# Editing a nanobody against a transposase

Our target is a transposase from Actinomycetes.

Here is its sequence: MGRQSYSAEFRRKVLDLLAWGRSVAAVAHDLDLSDQSICNWRRQDRIDRGEAPGLSSAENHSRRRGR

And here is the starting nanobody: QVQLVESGGGLVQAGGSLRLSCAASGFTSRIAIMYWYRQAPGKEREWVAAISLRSGWTEYADSVKGRFTISRDNAKNTVYLQMNSLKPEDTAVYYCYVLRPNEYWGQGTQVTVSA

Folding the sequences together gives this model.
């Protein structure tokens, strides 16, 4: 039941909610999404923007950075 | 049928105010989050404000913070955008949007701010 395809636009809007301080759980509940999907999208977005690994030397997403 | 209907647009002088409305109908489940976006001629659509109909939190784009206020009437599944201290750069078609996997957009309402 969780094989729904989501547009990049939709995913970006969901992640904006997190950036504004909403918790993963609250967003997942409001939008009938799984916590896993949101967390995966957040991880991929940080990689795609290059801010986690490229800017912070976190390289690839294999390690979490606090800022 | 699912509908998002914007209203309240018009022509206003710089420094003036307008209040936009977006009424949602026909949704079979609760609408949790509604947005305002705008699109000026020749530009990409940009986000303006968001509100949760469930918990009441709000967020604003930096360019409108302090001038625009989003609010809700849950009984009517309606949100409002109070726009104060309007500037010519606020001129755009303003769209209501409901955040769901099947994206829902309104038809838009024109706001024109003259100097």

Every structure and binding outcome that follows was computed, not measured in an experiment.

## 1. A50E and P101F

Let's begin with A50E and P101F. The binder's A50, in CDR2, rested against target W20, while P101, in CDR3, lay against target Y6 and F10.

This design was predicted to bind worse, so the starting nanobody remained the parent sequence. No reliable complex emerged to show which edit was responsible.

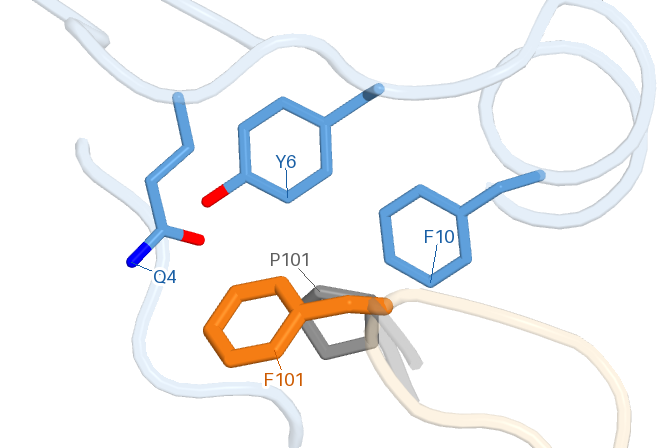
P101F near target Y6 and F10, with the old side chain gray, the new one orange and target residues blue. The close-ups each come from a single predicted structure, whose polar contacts are dashed; only those that persist from model to model count as bonds in the text.

## 2. A32N

Next came A32N, in CDR1, where the alanine touched target D30.

Predicted affinity was about the same, and the alanine stayed. The binding geometry was uncertain, so we cannot say what the asparagine touched.

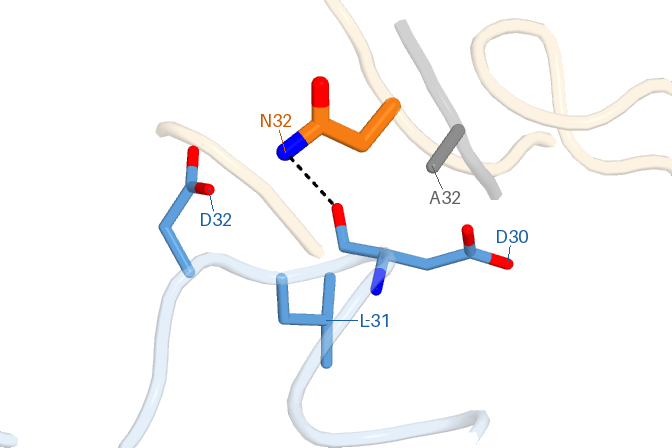
A32N beside target D30, L31 and D32.

## 3. L99F

Over in CDR3, L99F replaced a leucine that contacted target F10, K13 and L31.

The prediction came out roughly level, and the edit was dropped. Phenylalanine kept target F10 and K13 but lost L31, and the nanobody shifted, gaining polar contacts through CDR2 while losing packing elsewhere. Those changes may have cancelled out.

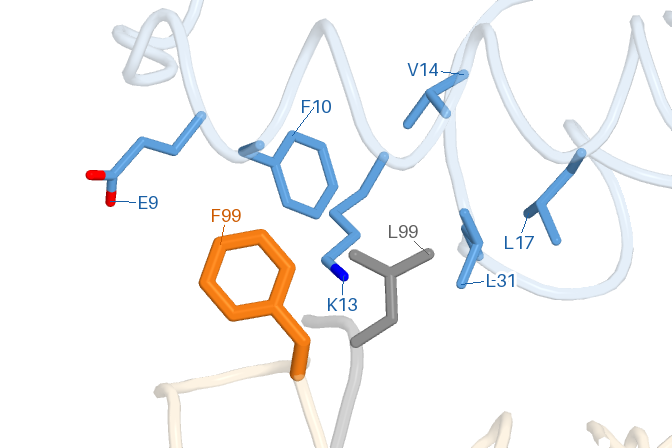
L99F among target F10, K13 and L31.

## 4. S52L and R54K

Now to CDR2, with S52L and R54K. The serine only grazed target D30, while the arginine formed a salt bridge with it.

The pair was predicted to bind better and became the parent sequence. L52 settled against target R22 and D30, and K54 hydrogen-bonded to target H29. Elsewhere, binder R30 gained a hydrogen bond to the backbone of target D30. Leucine plausibly filled space that serine had left open, though neither edit was tested alone.

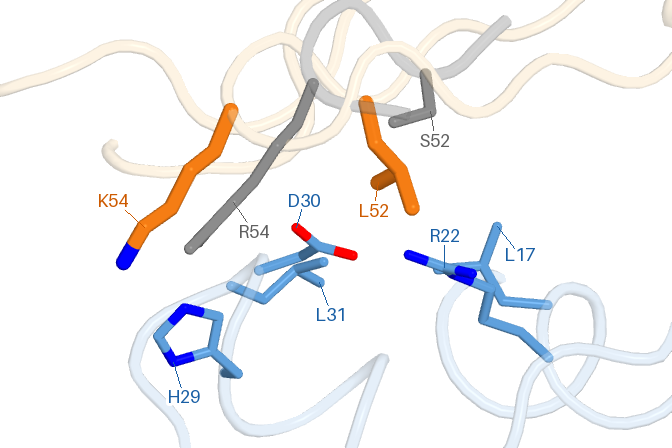
S52L and R54K with target R22, H29 and D30.

## 5. W57E and R100W

What about W57E with R100W? In CDR2, W57 lay against target L17, W20 and R22. In CDR3, R100 touched target F10 and hydrogen-bonded to target Y6 and the backbone of L31 and D32.

Predicted affinity was far lower, with no dependable structure, and both edits were discarded. Losing either the broad aromatic surface or the arginine's hydrogen bonds could have been costly.

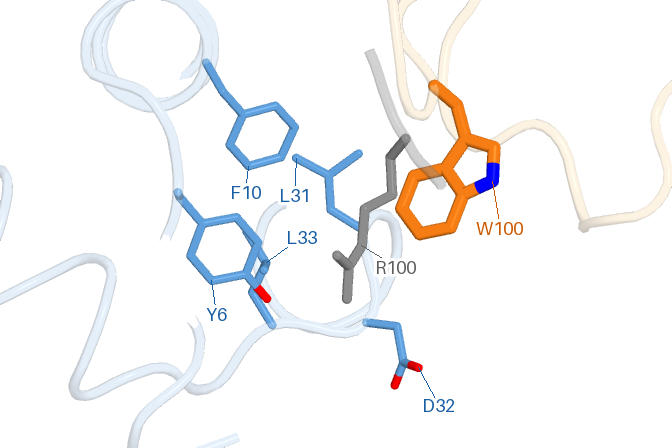
R100W near target Y6, F10, L31 and D32.

## 6. L52Y and S55D

L52Y and S55D changed two CDR2 neighbors. The leucine leaned on target R22 and D30, and the serine hydrogen-bonded to both.

This design came out behind in the prediction and was set aside. Y52 added a hydrogen bond to target D30, and D55 formed a salt bridge with target R22, but binder R30 and K54 lost polar contacts. Those losses may have outweighed the gains.

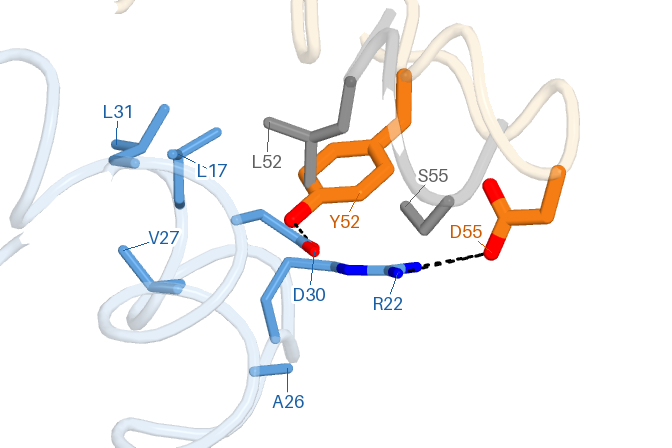
L52Y and S55D facing target R22 and D30.

## 7. R30N

Back in CDR1, R30N replaced an arginine that hydrogen-bonded to the backbone of target D30 and made a salt bridge with target D32.

The edit was computed to be very unfavorable and was not kept. The nanobody could not be placed reliably, but a short, neutral asparagine probably could not replace arginine at this acidic patch.

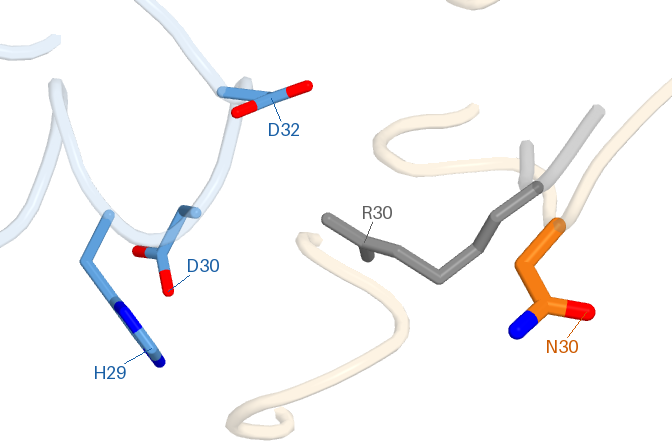
R30N near target H29, D30 and D32.

## 8. A32E

A32E changed an alanine that, in this parent sequence, touched target L31.

The result was expected to be a much weaker binder, so alanine stayed. No trustworthy geometry emerged. Since neutral asparagine had made little difference earlier, repulsion from target D30 and D32 is a reasonable guess.

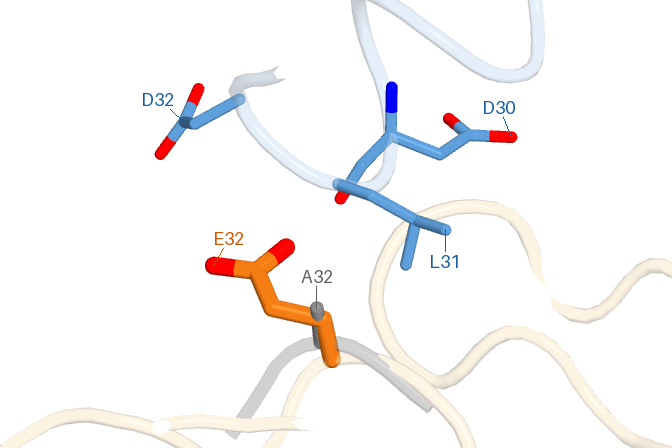
A32E beside target D30, L31 and D32.

## 9. L99V

L99V shortened the CDR3 leucine, which now sat against target F10 and K13.

Predicted affinity was higher, and valine joined the parent sequence. It kept those contacts and added target E9, although binder K54 lost a hydrogen bond to target H29. With phenylalanine having brought no gain, a compact hydrophobic side chain may have fitted this helix better.

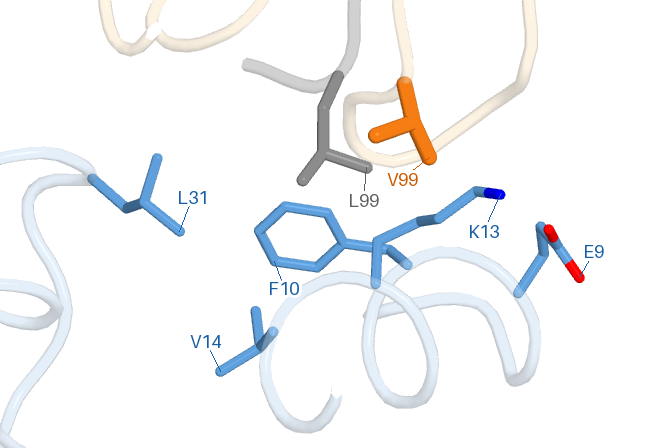
L99V against target E9, F10 and K13.

## 10. K54R and Y97E

K54R restored the original arginine, alongside Y97E in CDR3. The lysine contacted target H29 and D30 and formed a salt bridge with target D32; the tyrosine only skimmed target E9 and K13.

This design came out ahead in the prediction, and both edits were carried forward. E97 formed a salt bridge with target K13, while R54 held target H29 and D30 without the bridge to D32. In CDR1, I31 gained packing against target L31 and D32 as binder R30 lost its polar contacts. The new charge pair is an appealing explanation, but we cannot separate the edits.

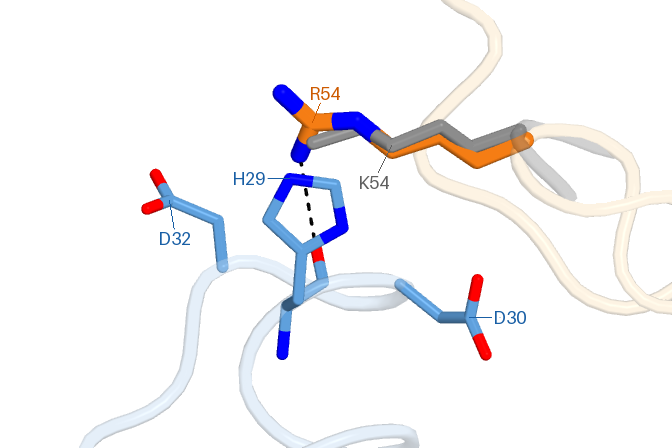
K54R alongside target H29, D30 and D32.

## 11. Y35E and E103Y

Consider Y35E, in CDR1, with E103Y, in CDR3. Both old side chains lay against target K13.

The design was predicted to bind far worse and was dropped. E35 made a salt bridge with target K13, and Y103 met target E9 and F10. However, binder Y37 lost its hydrogen bond to that lysine, and binder I31 lost its packing. With salt bridges also gained elsewhere, the contacts do not readily explain so large a fall.

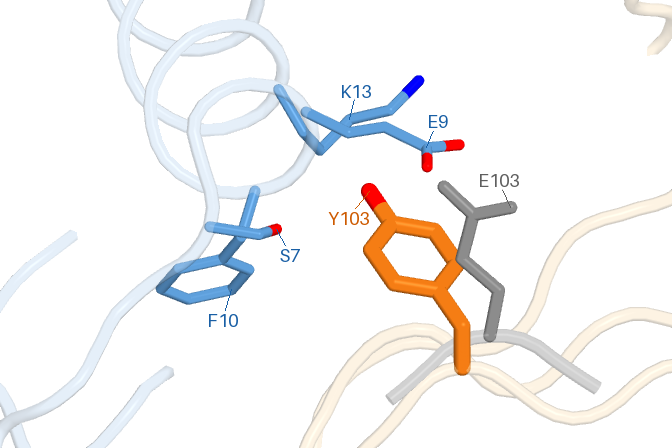
E103Y near target E9, F10 and K13.

## 12. P101R

P101R came alone, replacing the proline nestled against target Y6 and F10.

Predicted affinity was lower, so proline remained. Arginine touched and hydrogen-bonded to target Y6 but lost F10, and binder E103 moved near the similarly charged target E9. Proline's rigid ring probably suited the aromatic pair better.

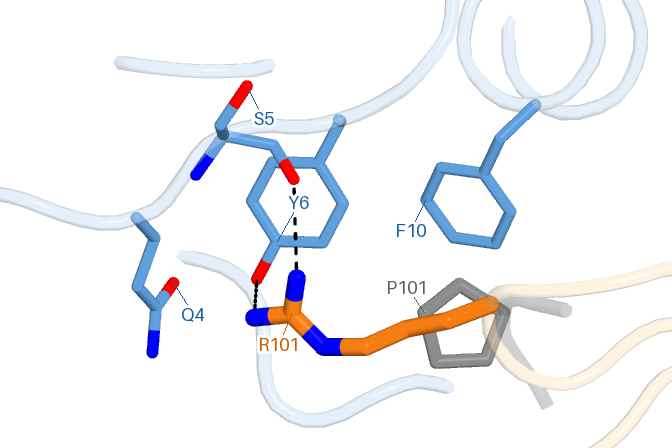
P101R beside target Y6 and F10.

## 13. R30I

Then came R30I, at an arginine that by now only brushed target D30.

Predicted binding was essentially unchanged, and the parent sequence stood. Isoleucine made similarly faint contact. Compare this with R30N: the arginine seemingly mattered while it was making polar contacts, and these had since disappeared.

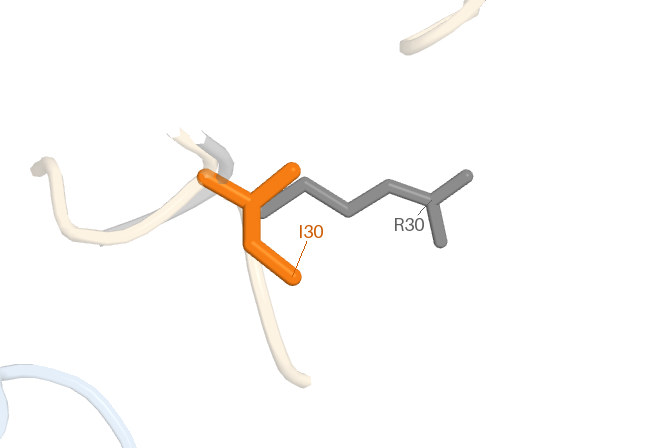
R30I, with no target residue close enough to draw.

## 14. Y35S and P101V

Y35S and P101V replaced the tyrosine against target K13 and the proline against target Y6 and F10.

Together they were computed to be strongly unfavorable, and neither was kept. S35 hydrogen-bonded to target K13, while V101 made a backbone hydrogen bond to target S7 and left the aromatic pair. Those bonds apparently did not repay the lost packing.

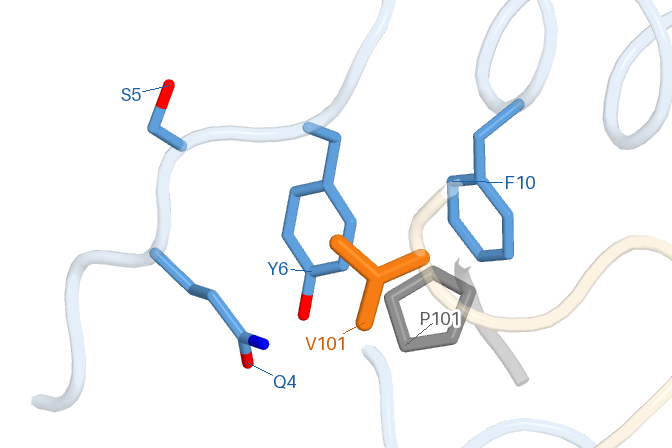
P101V near target Y6 and F10.

## 15. Y35Q and L52H

Y35Q arrived with L52H. The tyrosine bordered target K13, and the leucine now contacted target L17, D30 and L31.

This design fell far behind in the prediction and was discarded. The nanobody shifted, Q35 scarcely reached target K13 and W20, and H52 traded leucine's packing for a hydrogen bond to target D30. Reduced nonpolar contact at either position may have been responsible.

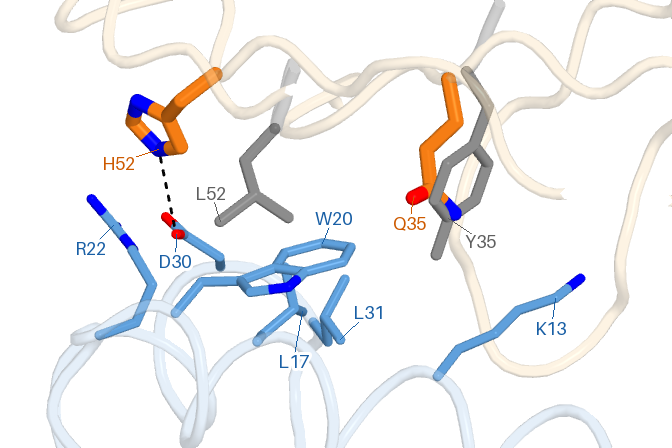
Y35Q and L52H with target K13, L17, W20 and D30.

## 16. L52N and W57D

Next were L52N and W57D. The leucine touched target L17, D30 and L31, and the tryptophan lay against target W20 and R22.

Predicted affinity dropped sharply, leaving the parent sequence unchanged. There was no reliable structure, but these smaller polar residues presumably stripped hydrophobic surface from CDR2.

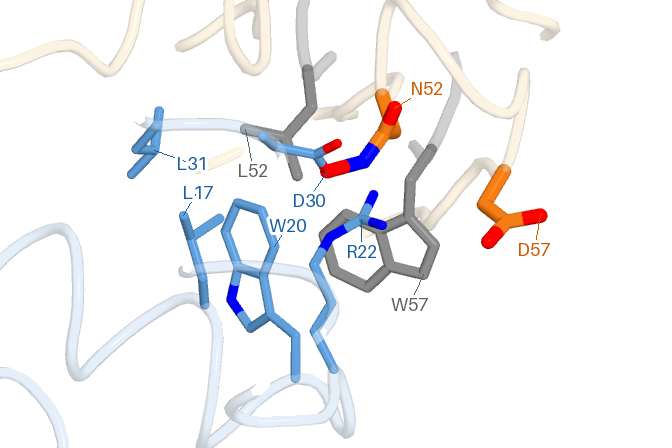
L52N and W57D near target L17, W20, R22 and L31.

## 17. L52M and S55R

L52M changed that same leucine, while S55R replaced the serine hydrogen-bonded to target R22 and D30.

This was expected to be a far weaker binder and was not retained. Its placement was uncertain. Arginine may have crowded or repelled target R22, although methionine could also have contributed.

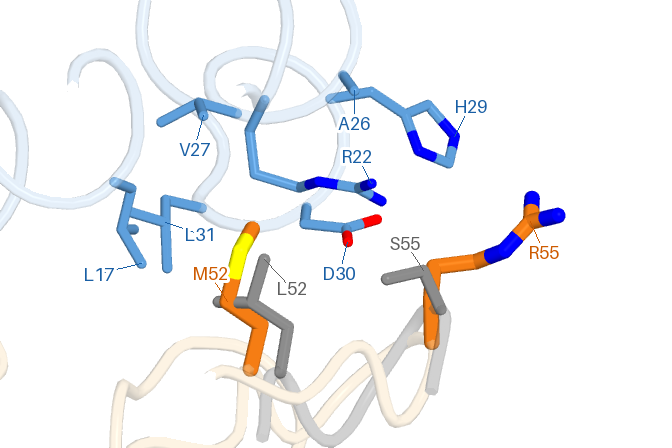
L52M and S55R among target L17, R22, D30 and L31.

## 18. Y35R and S55N

Y35R and S55N replaced the tyrosine beside target K13 and the serine bonded to target R22 and D30.

The pair was predicted to bind much worse and was dropped, without a dependable complex to inspect. A positive charge beside the target's lysine, or extra bulk at the serine's position, might explain it.

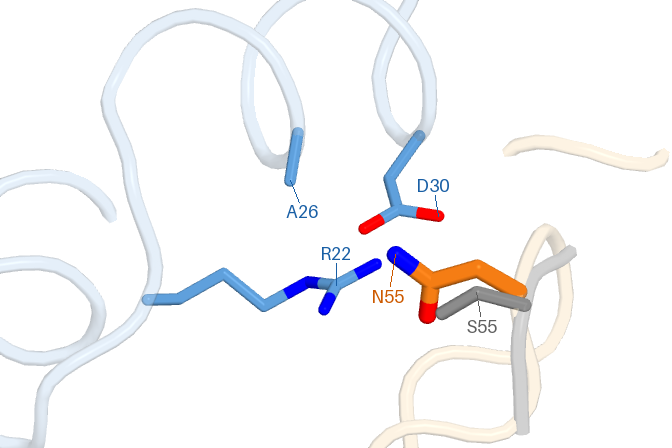
S55N near target R22, A26 and D30, with the variant laid onto the parent sequence's pose.

## What the predictions favored

So where did we end up? Design 10 was the best overall. It differed from the start by S52L, Y97E and L99V and was predicted to bind far better, with a confidently modelled interface.

Here is its sequence: QVQLVESGGGLVQAGGSLRLSCAASGFTSRIAIMYWYRQAPGKEREWVAAILLRSGWTEYADSVKGRFTISRDNAKNTVYLQMNSLKPEDTAVYYCEVVRPNEYWGQGTQVTVSA

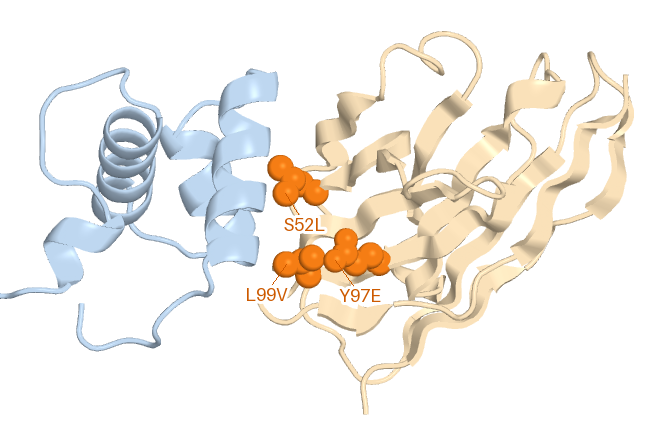
The final complex, with the target pale blue, the binder pale orange and side chains that differ from the start as orange spheres.

Around target Y6, F10 and K13, the predictions favored a compact valine at binder position 99 and proline at 101, both supported by single edits. Target K13 was best accommodated by binder E97's negative charge, Y35's ring and a hydrogen bond from framework Y37.

Across target L17, W20, R22 and H29 to L31, they favored the binder's hydrophobic L52, aromatic W47 and W57, and hydrogen bonds from R54 and the small S55. Bear in mind that positions 35, 52, 54, 55, 57 and 97 changed only in paired edits, and Y37 and W47 never changed.

The predictions argued against a negative charge at binder position 32, against removing an arginine while it engaged the target's acidic patch, and against trading well-packed side chains for polar ones, even when a new hydrogen bond or salt bridge appeared.